# Mutational analysis of a minibinder against ribosomal protein bS20

The target is the bacterial small ribosomal subunit protein bS20.

Target sequence: MASHKSAAKKSKQDISRRDRNRSGRSRLRTELKKIRALIAEGSSEAKDKLPAIYSLIDVSAKKGFIHDNAAARLKSRLTQAAN

Starting minibinder sequence: PPSKFLSMSDEEKDAMLDEMFSKADEIFLSVDEVDDEVYSRVFSALYSVASRYTGGDPEYSAIIASKVFEYIKENQ

All structures and changes in binding described here are computational predictions, not measurements.

## 1. N75Q

N75Q, in helix 4 of the binder, leaves predicted binding essentially unchanged. The mutation keeps the amide and lengthens the side chain by a methylene group. Neither sequence can be placed reliably on the target, so there are no contacts to compare. The starting design remains the running best.

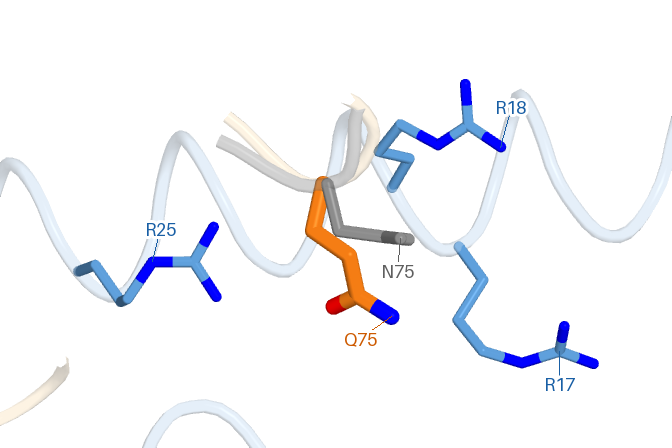
Binder mutation N75Q, with the old side chain in gray, the new one in orange and target residues R17, R18 and R25 in blue. The close-ups each come from a single predicted structure, whose polar contacts are dashed; the discussion ignores those that don't recur across predictions.

## 2. F21R

With F21R, in binder helix 2, the modelled interaction gets much stronger. The binder now adopts a well-defined position, in which its R21 hydrogen-bonds to the backbone of target G64 and rests against target H67. A long side chain that can donate hydrogen bonds may suit this target loop better than nonpolar phenylalanine. F21R is carried forward.

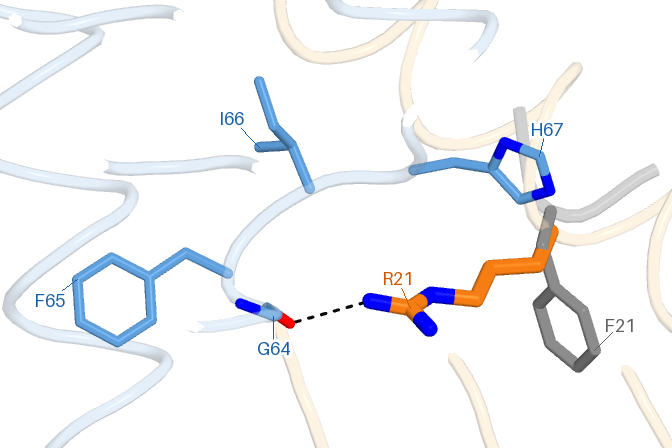
Binder mutation F21R with target residues G64, F65, I66 and H67.

## 3. S22T and D25E

Together, S22T and D25E in binder helix 2 are predicted to diminish binding sharply. In the running best, binder S22 lies against target H67, while binder D25 contacts target I66 and H67 and hydrogen-bonds to the H67 backbone. The mutant has no dependable placement. Both mutations conserve chemistry but add bulk, which suggests a tight fit against the loop, although their effects cannot be separated. Neither is kept.

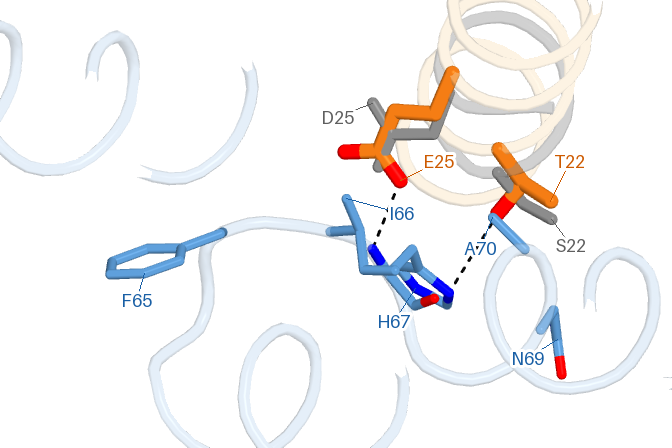
Binder mutations S22T and D25E with target residues F65, I66, H67, N69 and A70.

## 4. L29K and S30D

The helix 2 pair L29K and S30D makes the modelled interaction far weaker. Binder L29 had nestled against target L28, I66 and L74, with its backbone hydrogen-bonded to target R36, which binder S30 only grazed. No clear binding mode remains. Placing a charged lysine in a hydrophobic patch is a plausible cause, but S30D may contribute. The pair is dropped.

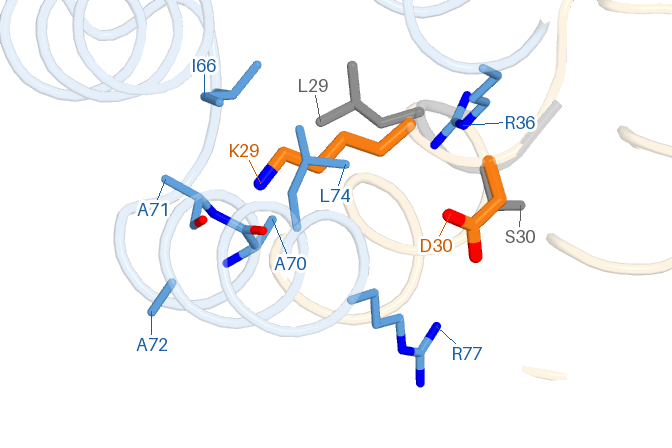
Binder mutations L29K and S30D, overlaid on the earlier design's pose, with target residues including R36, I66 and L74.

## 5. D25G

D25G causes a large loss in predicted binding. Glycine removes the binder side chain that lay against target I66 and H67 and accepted a hydrogen bond from the H67 backbone, and the arrangement of the complex becomes uncertain. That aspartate probably anchors helix 2 to the target loop, and glycine may also loosen the helix. The binder keeps D25.

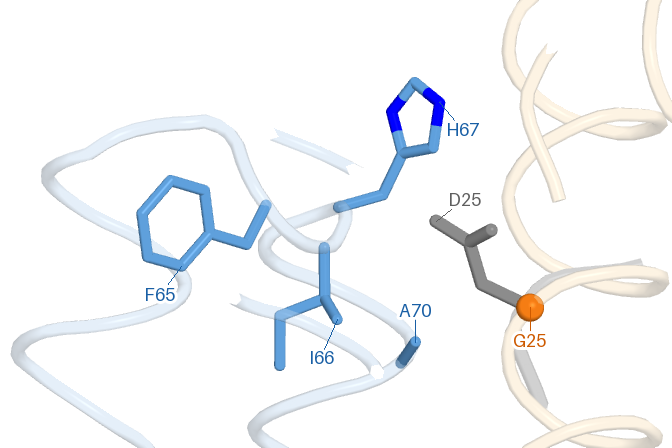
Binder mutation D25G with target residues F65, I66, H67 and A70.

## 6. F28L and N75Q

Combining F28L in helix 2 with N75Q in helix 4 is predicted to boost binding. Binder position 28 hydrogen-bonds to target R29 through its backbone both before and after. Binder N75 had packed against and hydrogen-bonded to target R18, with a backbone hydrogen bond to target R25, whereas Q75 hydrogen-bonds to target N21.

Elsewhere, target R25 gains a salt bridge with binder D25 and a hydrogen bond with binder Q76. Binder L29 loses contact with target L28, and binder Q76 loses its backbone hydrogen bond to target R22. Better engagement of target R25 may explain the gain. Neither mutation can take sole credit, since N75Q was tested alone only in a design with no settled placement. Both enter the running best.

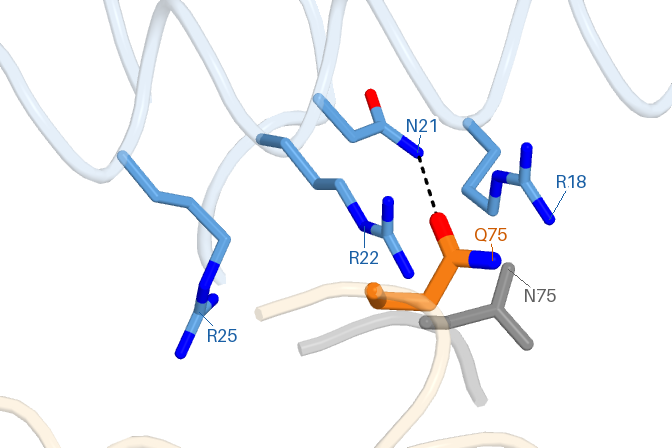
Binder mutation N75Q with target residues R18, N21, R22 and R25.

## 7. D32Y

The modelled interaction gets much weaker with D32Y, in the binder loop after helix 2. The aspartate had rested against target K33 and formed a salt bridge with target R36, and the mutant cannot be positioned with confidence. A bulky, neutral ring is probably a poor substitute for a carboxylate beside these basic residues. The mutation is discarded.

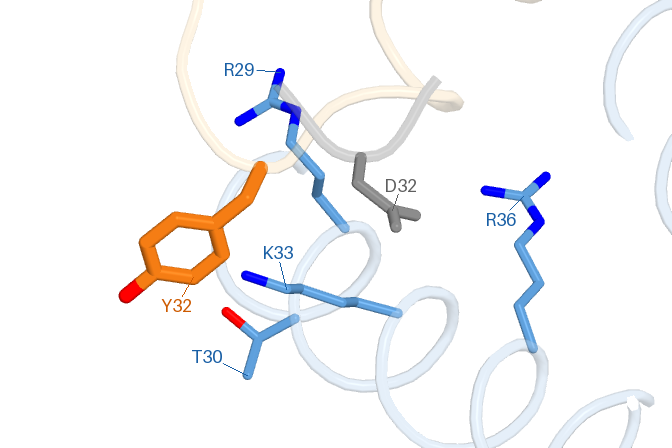
Binder mutation D32Y with target residues R29, T30, K33 and R36.

## 8. R21Y and E26F

Predicted binding holds about level when R21Y and E26F are made together in helix 2. In the running best, binder R21 only brushes target G64, I66 and H67, and tyrosine likewise just reaches H67. Binder E26 contacts target R73 and forms salt bridges with R73 and R77, while phenylalanine instead lies across target A70, R73, L74 and R77.

Binder D25 shifts its packing from target H67 to I66, binder L29 gains contact with target R29, and binder Q75 loses its hydrogen bond to target N21. Added packing may offset the lost polar contacts. The running best is unchanged.

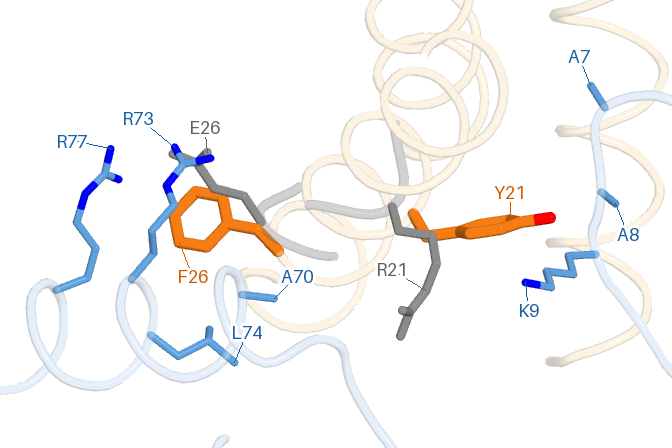
Binder mutations R21Y and E26F with target residues including A70, R73, L74 and R77.

## 9. S22D and Q75D

S22D in helix 2 and Q75D in helix 4 jointly weaken the modelled interaction. Binder D22 keeps serine's contact with target H67 and adds a salt bridge to target R73. Binder D75 trades the hydrogen bond to target N21 for a salt bridge to target R25, which loses its hydrogen bond with binder Q76. Binder D25 gains contact with target I66. These contacts do not readily explain the decline, though the new ion pairs may not repay the lost hydrogen bonds and the cost of shedding water. Neither mutation is retained.

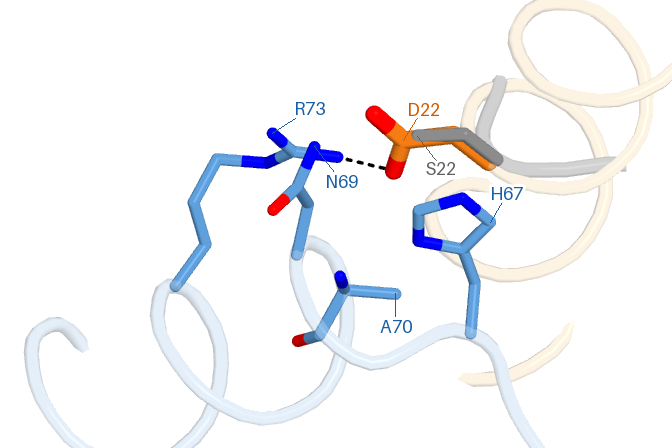
Binder mutation S22D with target residues H67, N69, A70 and R73.

## 10. D25N

D25N is predicted to diminish binding greatly. Binder D25 forms a salt bridge with target R25 while touching target H67 and hydrogen-bonding to its backbone, but with asparagine no reliable complex emerges. Because asparagine has nearly the same size and shape, the negative charge appears important here. The aspartate stays.

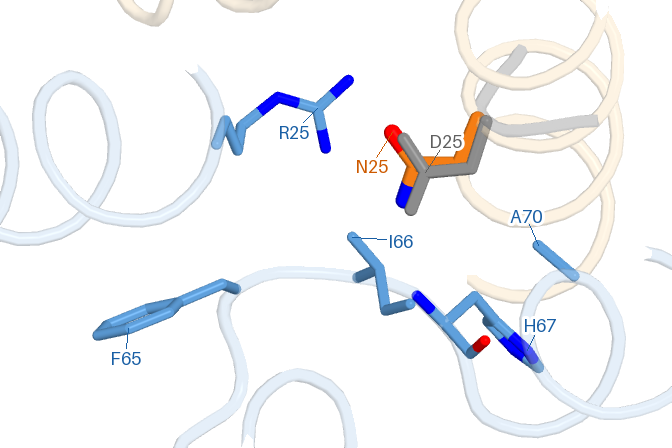
Binder mutation D25N, overlaid on the earlier design's pose, with target residues R25, F65, I66, H67 and A70.

## 11. D25E and E33S

With D25E in helix 2 and E33S in the following loop, the modelled interaction gets far weaker. Binder D25 had engaged target R25 and H67, and binder E33 had formed a salt bridge with target K33. The mutant's placement is unresolved. Glutamate preserves the charge at binder position 25 but may hold it too far out, which would also fit mutant 3. Loss of the loop charge could matter as well, and both mutations are set aside.

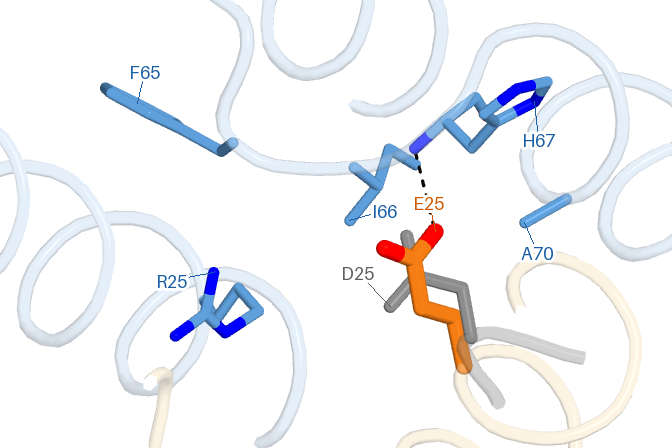
Binder mutation D25E with target residues R25, F65, I66, H67 and A70.

## 12. R21Q and Q76W

Predicted binding falls steeply with R21Q in helix 2 and Q76W at the binder's C-terminus. Beforehand, binder R21 lightly touches the target loop and binder Q76 hydrogen-bonds to target R25. Afterwards, the binder has no well-defined position. The shorter side chain at 21, the bulky indole at 76 or both could be responsible, and the contacts do not settle which. Neither is carried forward.

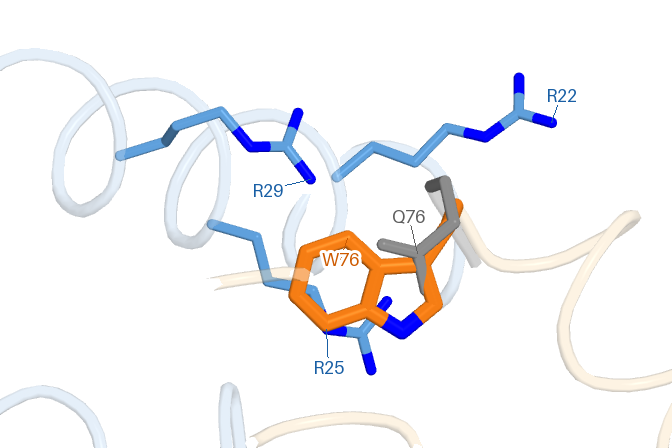
Binder mutation Q76W with target residues R22, R25 and R29.

## 13. L28E

L28E, in binder helix 2, greatly weakens the modelled interaction. The glutamate keeps the backbone hydrogen bond to target R29 and adds a salt bridge with target R25. However, binder Q76 exchanges its hydrogen bond to target R25 for a backbone hydrogen bond to target R22, and binder D25 stops packing against target H67. Binder L29 regains contact with target L28. The new carboxylate may disturb the network around target R25, although the contacts do not fully account for so large a loss. The binder retains L28.

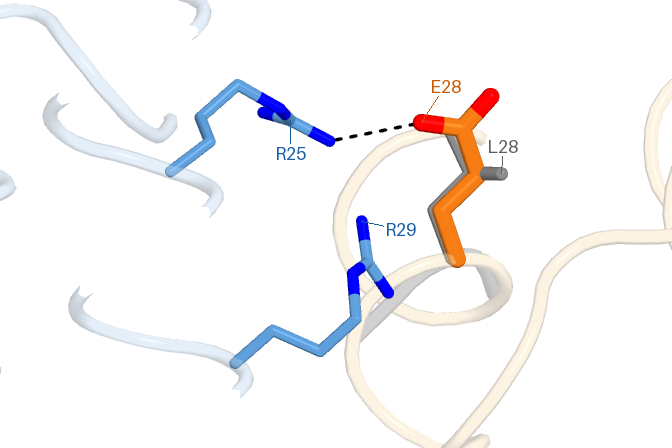
Binder mutation L28E with target residues R25 and R29.

## 14. D32I and Q75E

A large drop in predicted binding follows D32I in the loop and Q75E in helix 4. Binder D32 had touched target K33 and paired with target R36, and binder Q75 had hydrogen-bonded to target N21. The mutant yields no trustworthy arrangement. Loss of the loop carboxylate would be consistent with D32Y, but an effect of Q75E cannot be excluded. Both are dropped.

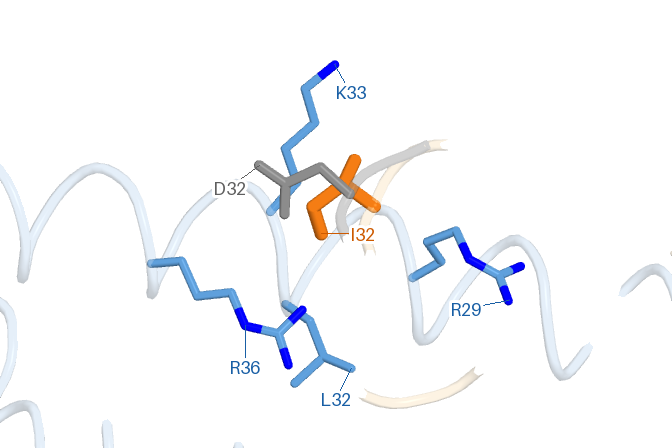
Binder mutation D32I, overlaid on the earlier design's pose, with target residues R29, L32, K33 and R36.

## 15. D32Q

D32Q is predicted to diminish binding. The binder's glutamine lies against target R36 but lacks the aspartate's salt bridge to it and the contact with target K33. The loss is smaller than with D32Y, suggesting that a flexible polar residue is better tolerated than a ring, while a negative charge remains preferable. The binder keeps D32.

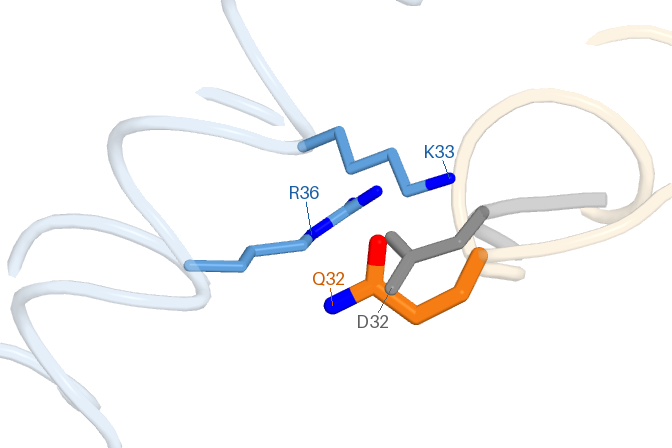
Binder mutation D32Q with target residues K33 and R36.

## 16. L29F

The modelled interaction gets stronger with L29F in binder helix 2. In the running best, the leucine side chain contacts only target I66. Phenylalanine reaches target R25, L28, L32, I66 and L74, and the backbone hydrogen bond to target R36 persists.

New packing also appears between binder D25 and target I66, binder E26 and target A70, and binder V34 and target R29, although binder E26 loses its salt bridge to target R77. The larger ring probably fills the hydrophobic patch more completely. L29F is carried forward.

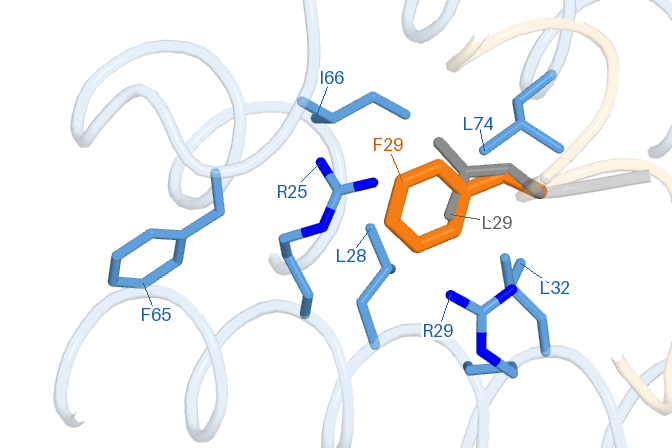
Binder mutation L29F with target residues R25, L28, R29, L32, F65, I66 and L74.

## Final design

The best design overall carries F21R, F28L, L29F and N75Q. It has a confidently modelled interface and is predicted to bind far more strongly than the starting design.

Final sequence: PPSKFLSMSDEEKDAMLDEMRSKADEILFSVDEVDDEVYSRVFSALYSVASRYTGGDPEYSAIIASKVFEYIKEQQ

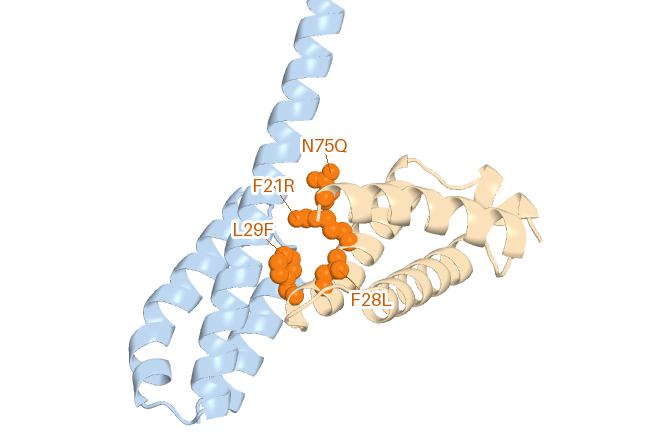
The whole final complex, with the target in pale blue, the binder in pale orange and the side chains that differ from the start as orange spheres.

## What the target wants from a binder

The predictions favor an interface carried by binder helix 2 and the following loop, with a hydrophobic center flanked by precisely placed acids. At binder position 29 they favor a large nonpolar side chain, phenylalanine over leucine, against target L28, L32, I66 and L74. Aspartate is preferred at binder position 25, where it links target R25 to the H67 backbone, and at binder position 32, where it pairs with target R36. Binder E26 and E33 add salt bridges to target R73 and K33, respectively, though neither is tested alone.

At binder position 21, beside target G64 and H67, arginine is strongly favored over phenylalanine, and tyrosine is tolerated when combined with E26F. Binder L28 and Q75 are favored as a pair, with the polar C-terminal end of the binder hydrogen-bonding along the target helix from N21 to R29.

The predictions disfavor replacing binder D25, even conservatively, neutralizing binder D32 or placing glutamate at binder position 28. Lysine at binder position 29 and tryptophan at 76 are also suspect, although each is seen only in a double mutant. Despite the target's basic surface, extra acids are not expected to help automatically, since mutants can gain salt bridges and still lose predicted binding.